Substitutions in an antibody Fv designed against a Yoonia maritima immunity protein

The target was immunity protein 10 of a polymorphic toxin system from Yoonia maritima, possibly a single domain of it.

Target sequence: MIANVVSTYAECGASYVSFANDNGQTHYVILSRSDEADAQDHALGLNGLYIEVNEQSNGSYDCLMSVSLDPKGATLAVANIAGTDEQNLLRIDIPPQVSGRAVALDGLRQICRAAGVPVRE

Starting Fv, numbered sequentially along its heavy (H:) and light (L:) chains: VH: EVQLVQSGAEVKKPGESLKISCKGSGYTFTDYSIGWVRQMPGKGLEWMGVITPGTSETRYSPSFQGQVTISADKSISTAYLQWSSLKASDTAMYYCARVGSPHGQRLLRFALDVWGKGTTVTVSS VL: QSVLTQPPSASGTPGQRVTISCSGSSSKNIRITIYWYQQLPGTAPKLFIYRDNYRASGVPDRFSGSKSGTSASLAISGLRSEDEADYYCAALDLATFQRVFGTGTKVTVL

A model of the two together, with the target as the first chain:
């Protein structure tokens, strides 16, 4: 996808980064991770890296396996189901003039680092 | 029972200050964000902004940035909406609402799952 | 910024199916996830539908949500007099992560 809108956000101990195309389509990627660790059941659900692609029904925890960054953007390796070998590559191109590009890519690095998801430069 | 109890109706004149309140009960107040919603008479719902009481972080809708102050006192589980100088156009119903927890409740994320009964604010010249 | 457009009104007789549309404006809307709120006359809004098609606790199964592209719908099957209310869709704006409400639809039971 070509992401012409990118954003970072934090609310209630959760961090978010989004990549979206604003040309009338529902093409987007949201990643989030919560810093909360108070309750065992909640902490296990909140400490995982959440990824959502194009639809809320596509949201999953711990399915982002790796990220590769290059001058044009990012490639995300996403497992279909956590713990399976099958992966899909999600390509995100971010034109250089997109506002907040550097901040969003840094947000992606930080979310991945906190979750132990490798980021290759 | 999860409840948000809002302060009573207010009748004010233009230029006066006002602070209305929203007290949360039946849940851990600092685990959830509180949003504010305006409804002008006979009109629809308008998002004003949100506070995370645990961190005191606020985010305003662009239309309300600089127009109101959102705050909270976590020691008494209460969020506030405040005007330094009311205008007649501030006449409306004001709701507070709890944001569904991001703590593993991905399905309720960003939803307003519990609402106060509202505070009517009337500003007349 | 951009508007979620709903029809101003919809009506039906008891037992009928009523459908309410919710659409973003065209190519400049970066909106995901549709929520639906019911506002009974003189009361606060209540969450009915989240994540496009999940019902909130206590919402009857005759309420259903759906989404196709930038458009969403709320359907009320078996319309009852207690369903007479205003219905608002809402979405998340990905540029700001702020909620955006639809224009609202008044449902009348004839």

All structures and effects described here came from comparing computational predictions, and none was measured.

The first variant, H:H103L + L:A95Y, replaced a CDR-H3 histidine that rested against target Glu36 and a CDR-L3 alanine that grazed target Val5 and Ser7. The pair was predicted to be severely damaging. The Fv could no longer be placed reliably on the target, so no new contacts could be assigned. Loss of the polar histidine contact or crowding by the tyrosine may have been responsible.

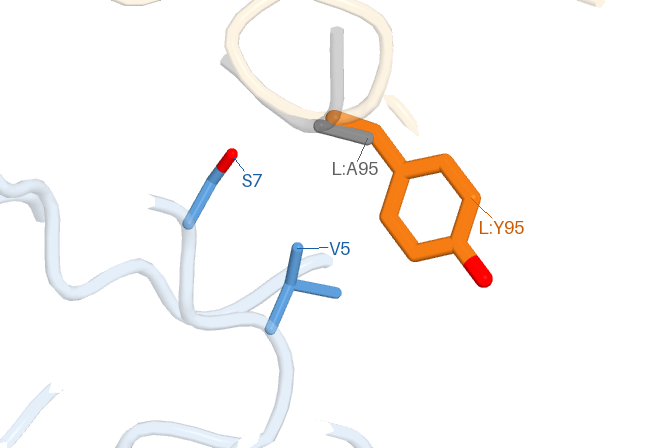
L:A95Y overlaid on the parent pose, with the old side chain in gray, the new one in orange, and target Val5 and Ser7 in blue. Here and below, any dashes link polar atoms that lie close in one sampled model; the text goes by what most predictions agree on, which may be fewer bonds.

In H:S33P + L:F97S, the original CDR-H1 serine lay against target Glu11, while the CDR-L3 phenylalanine covered the target strand residues Ser7, Tyr9, Tyr16 and Ser18. The predicted effect was highly damaging, leaving no dependable binding mode. Serine probably could not cover the surface vacated by the ring, although proline could also have distorted CDR-H1.

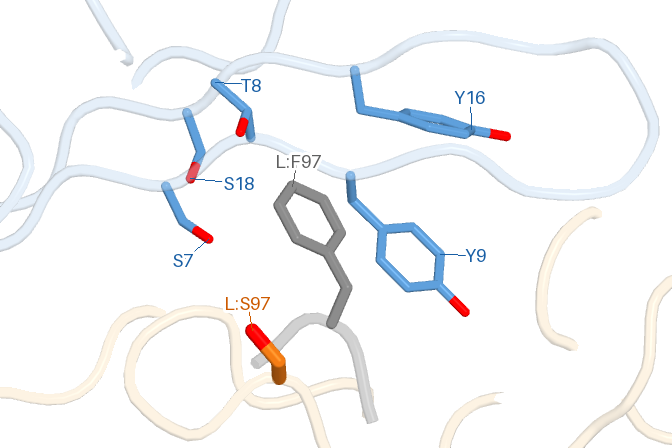
L:F97S overlaid on the parent pose, with target Ser7, Thr8, Tyr9, Tyr16 and Ser18.

The single substitution L:A95F changed the alanine beside target Val5 and Ser7. It was predicted to be severely damaging, and the position of the Fv became uncertain. An aromatic ring here was thus enough to disrupt the model, suggesting that the site had little room and that the earlier tyrosine had met the same problem.

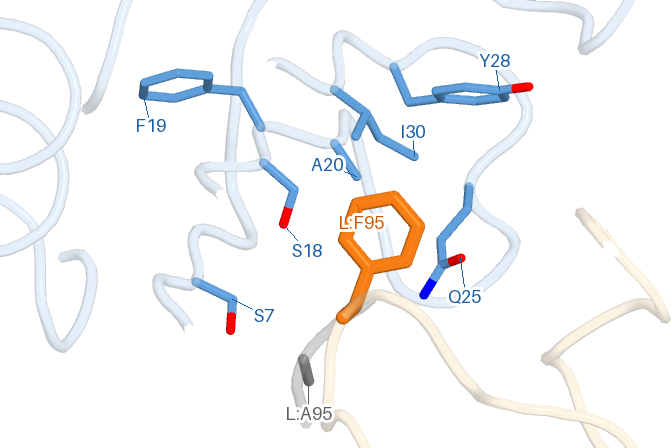
L:A95F with nearby target residues, including Ser7, Ser18, Ala20, Tyr28 and Ile30.

H:G104Q + L:R99T altered a CDR-H3 glycine at the edge of target Leu46 and a CDR-L3 arginine that formed a salt bridge with target Glu11. This combination was predicted to be tolerated, with no real change, and the parent sequence was retained. H:Gln104 still only brushed the leucine, and L:Thr99 made no persistent contact. Target Glu11 now lay against H:Thr52 instead of H:Ser33. The salt bridge may have contributed little, or the other changes may have offset its loss.

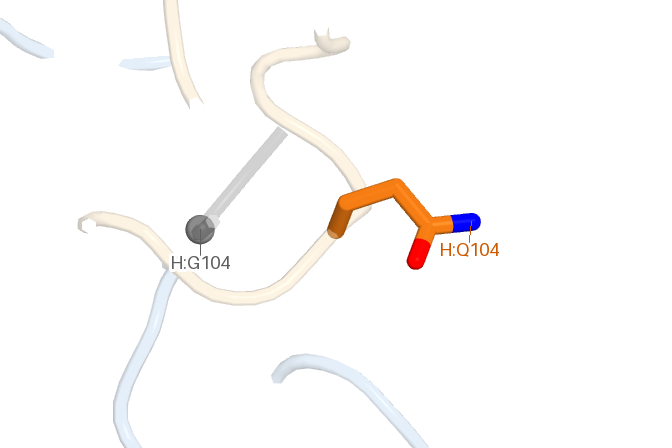
H:G104Q with the parent overlaid on the variant pose and no target residue close enough to draw.

H:S33R put a long, positively charged side chain in place of the serine touching target Glu11. In the prediction it was strongly damaging, and no well-defined complex emerged. Although the charges were complementary, arginine was probably too large for the space. Together with the proline variant, this suggested a preference for a small residue that leaves the backbone undisturbed.

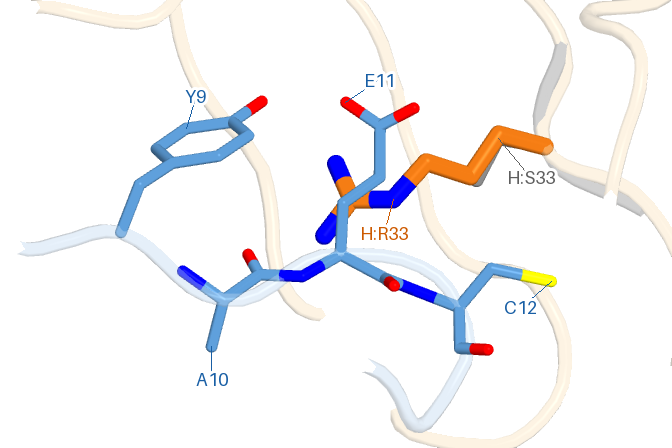
H:S33R overlaid on the parent pose, with target Tyr9, Ala10, Glu11 and Cys12.

L:D52P + L:F97R replaced a CDR-L2 aspartate in marginal contact with target Gln56 and the phenylalanine on the target's serine and tyrosine patch. Together they were predicted to be very damaging, and the model gave no trustworthy contacts. Removal of the aromatic ring was again a plausible cause, but the accompanying proline prevented a clean attribution.

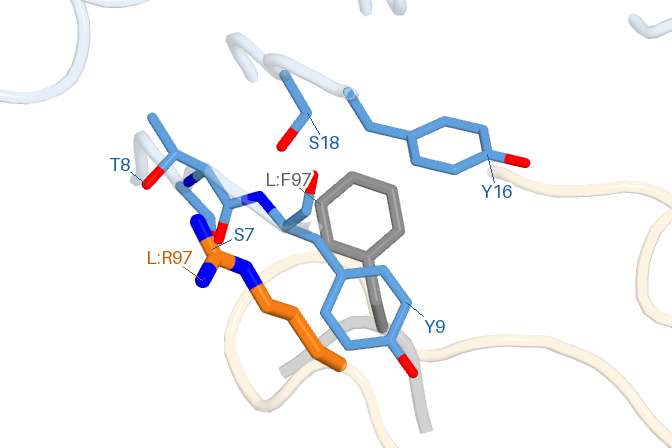
L:F97R overlaid on the parent pose, with target Ser7, Thr8, Tyr9, Tyr16 and Ser18.

L:I30V + L:F97W shortened a CDR-L1 isoleucine that contacted target Asp22 and enlarged the ring over target Ser7, Tyr9, Tyr16 and Ser18. Predicted to be advantageous, this variant became the parent sequence. L:Val30 touched target Ala20 as well as Asp22. L:Trp97 hydrogen-bonded to target Ser7 while covering the rest of the patch, and the backbone hydrogen bond of L:Leu94 moved from target Ser18 to Ser7. An indole offers both a broad face and a hydrogen-bond donor, which probably suited this hydroxyl-rich surface, though neither substitution was tested alone.

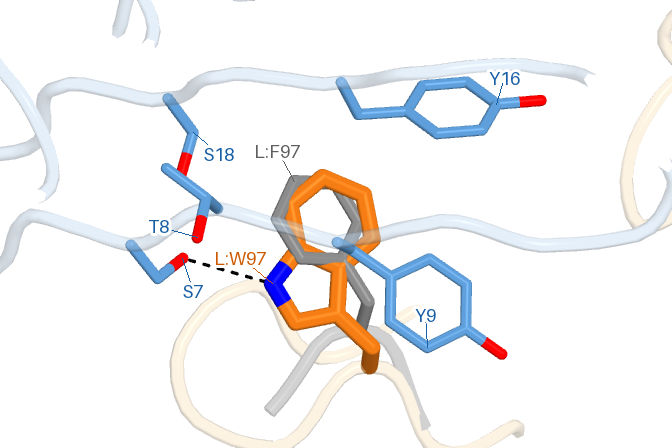
L:F97W with target Ser7, Thr8, Tyr9, Tyr16 and Ser18.

H:L107D introduced a negative charge at a CDR-H3 position that had no consistent contact with the target. The substitution was predicted to be advantageous and was carried forward. H:Asp107 itself only skimmed target Tyr50 and Tyr61. Elsewhere, H:His103 and the backbone of H:Gly104 gained hydrogen bonds to target Asp41, and H:Val99 met target Cys12. Packing was lost between H:Ser33 and target Glu11, and between L:Ile32 and target Ile30. The benefit was probably indirect, arising from a change in how CDR-H3 sat on the target.

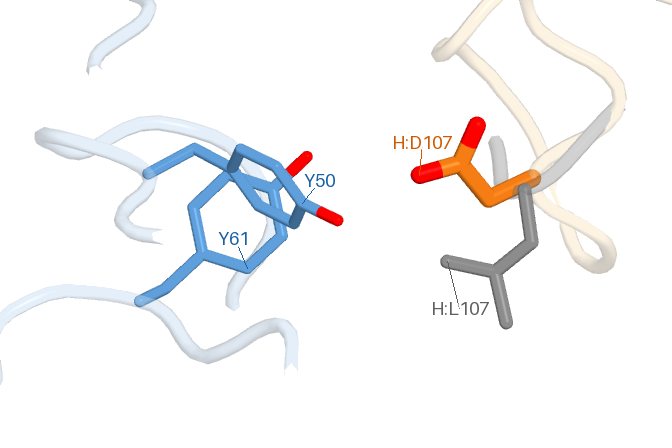
H:L107D with target Tyr50 and Tyr61.

L:D52E lengthened the CDR-L2 aspartate, which now lay near the like charge of target Glu55. The prediction showed a tolerated, essentially neutral change, and it was not adopted. L:Glu52 reached target Glu55 and Gln56 and hydrogen-bonded to the backbone of the latter, while H:Phe110 gained contact with target Tyr9. The acidic groups remained close, and their repulsion may have limited the value of these additions.

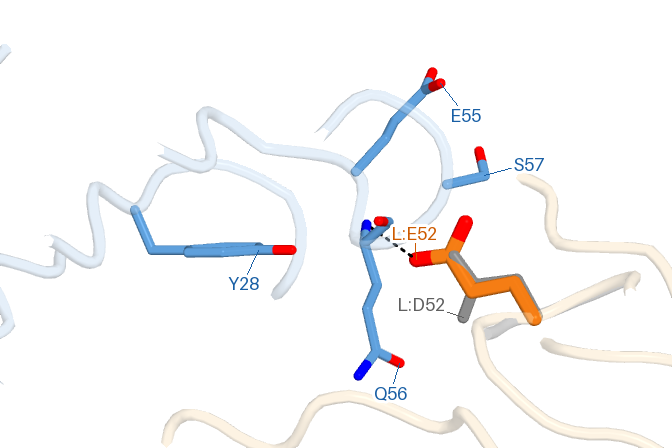
L:D52E with target Tyr28, Glu55, Gln56 and Ser57.

H:D31K reversed the charge of a CDR-H1 residue that lightly touched target Cys12. Its predicted effect was advantageous, so it entered the parent sequence. H:Lys31 formed a salt bridge with Asp38 in a target loop. Meanwhile, H:Gly104 lost its hydrogen bond to target Asp41, and H:Arg109 lost its packing against target Tyr16 and its hydrogen bond to target Ser32. A better charge match with this acidic region apparently outweighed those losses.

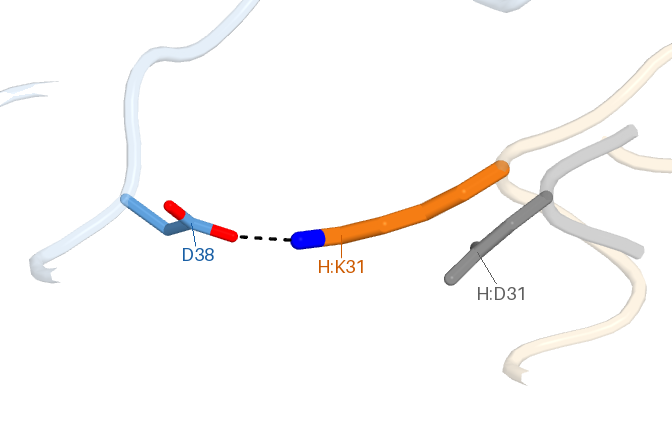
H:D31K with target Asp38.

H:V99I added a carbon to the CDR-H3 valine lying against target Glu11 and Cys12. Isoleucine was predicted to be tolerated without benefit, and valine was kept. The larger side chain touched the same residues, suggesting that it found no useful additional surface.

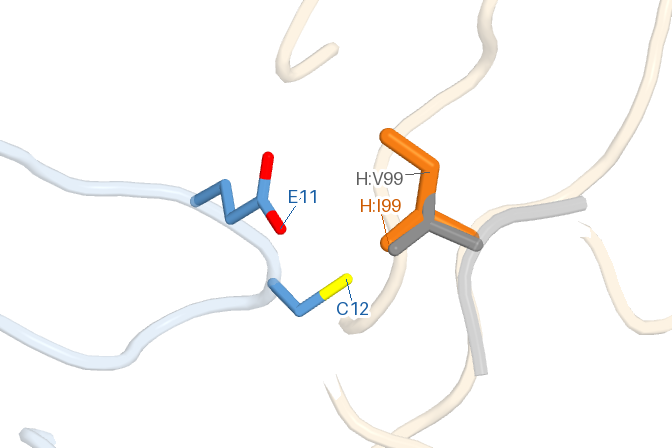
H:V99I with target Glu11 and Cys12.

H:G54Y + H:R106P changed a CDR-H2 glycine and a CDR-H3 arginine, neither of which had a stable target contact in the parent sequence. The variant was predicted to be severely damaging and was discarded. H:Tyr54 found no lasting partner, whereas H:Pro106 settled against target Leu46. H:Val99 lost contact with target Glu11, and H:Arg109 lost a hydrogen bond to target Tyr16, although H:Ser33 and L:Ile32 regained their earlier packing. These exchanges did not readily explain so large an effect. Removing glycine or adding proline may have strained a loop.

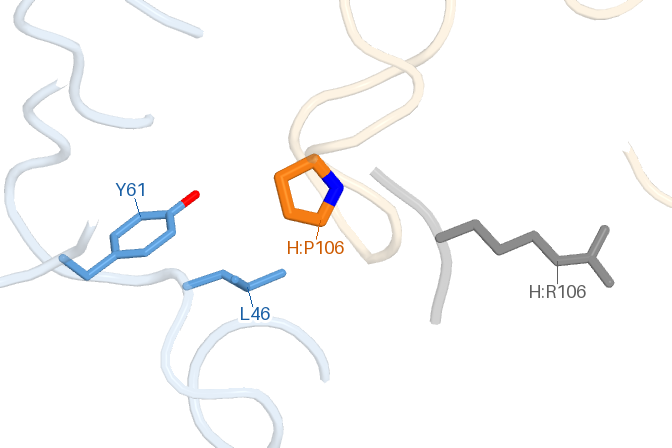
H:R106P with target Leu46 and Tyr61, the parent overlaid on the variant pose.

H:S101N replaced a CDR-H3 serine that did not regularly reach the target. It was tolerated in the prediction, with little net effect, and the parent sequence stood. H:Asn101 touched target Cys12, a contact that seemingly added little.

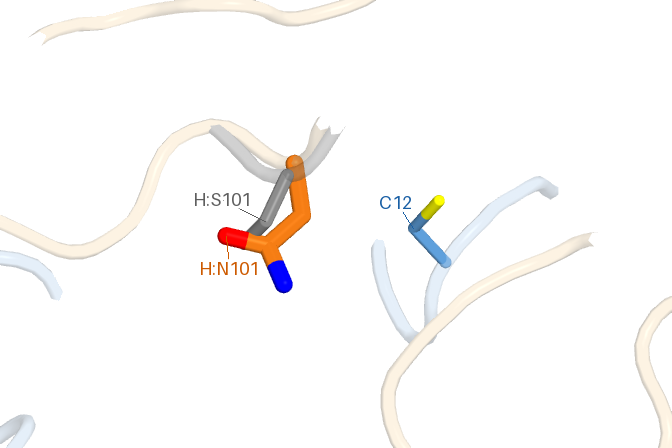
H:S101N with target Cys12.

H:S101N + L:R31Y combined the same substitution with replacement of a CDR-L1 arginine that brushed target Thr26. The pair was predicted to be tolerated but no better, and neither was retained. H:Asn101 only grazed target Cys12, as L:Tyr31 did target Thr26, consistent with both positions being peripheral.

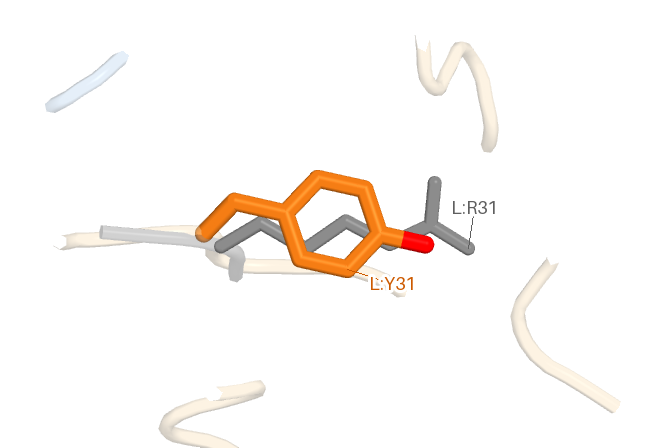
L:R31Y, with no target residue close enough to draw.

L:T33G removed a CDR-L1 side chain that lay against target Gln56 and hydrogen-bonded to it. The loss was predicted to be tolerated, leaving the variant level with the parent sequence, which was kept. Glycine made only faint contact, but L:Tyr35 now hydrogen-bonded to target Gln56. L:Val30 and L:Ile32 gained packing against target Tyr28 and Ile30, respectively, while L:Leu94 lost contact with target Ser18. Neighboring residues probably compensated for the threonine.

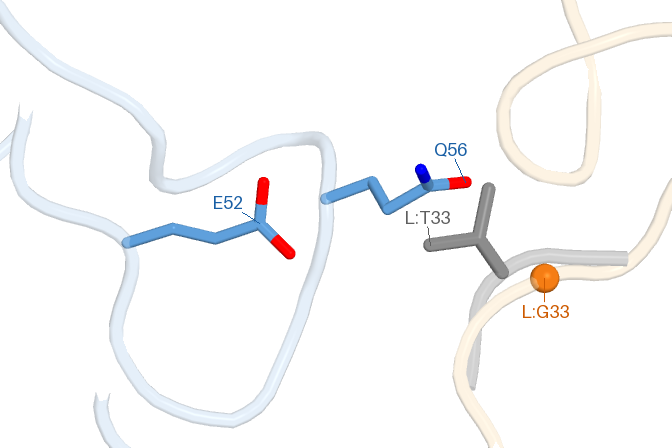
L:T33G with target Glu52 and Gln56.

The best design overall carried H:D31K + H:L107D + L:I30V + L:F97W. It was predicted to be a large improvement on the starting Fv, and its interface was modelled with confidence.

Final sequence: VH: EVQLVQSGAEVKKPGESLKISCKGSGYTFTKYSIGWVRQMPGKGLEWMGVITPGTSETRYSPSFQGQVTISADKSISTAYLQWSSLKASDTAMYYCARVGSPHGQRDLRFALDVWGKGTTVTVSS VL: QSVLTQPPSASGTPGQRVTISCSGSSSKNVRITIYWYQQLPGTAPKLFIYRDNYRASGVPDRFSGSKSGTSASLAISGLRSEDEADYYCAALDLATWQRVFGTGTKVTVL

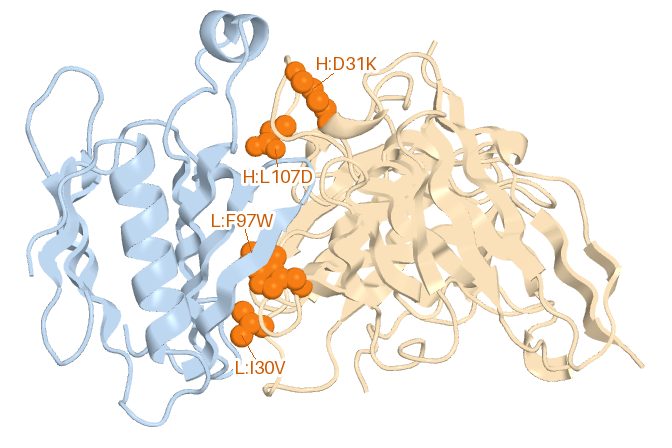
The final complex, with the target in pale blue, the Fv in pale orange, and side chains that differ from the start as orange spheres.

Taken together, the predictions favored a large aromatic residue at L:97 over target Ser7, Tyr9, Tyr16 and Ser18, with tryptophan performing best in combination with valine at L:30. They also favored lysine at H:31, opposite target Asp38, and aspartate over leucine at H:107, probably for its influence on CDR-H3. The modelled interface further relied on hydrogen bonds from H:His103 to target Ser34 and Asp41 and from H:Arg109 to target Tyr16 and Tyr61. Hydrophobic packing came from H:Phe110 on target Tyr16 and from L:Ile32 and L:Leu94 on target Tyr28, although none of these supporting residues was varied alone.

The predictions disfavored aromatic bulk at L:95 and arginine at H:33, where the small original residues fared better. They also disfavored the combinations that removed the L:97 ring or paired tyrosine at H:54 with proline at H:106. Added contacts at L:52 and H:101 brought no predicted gain.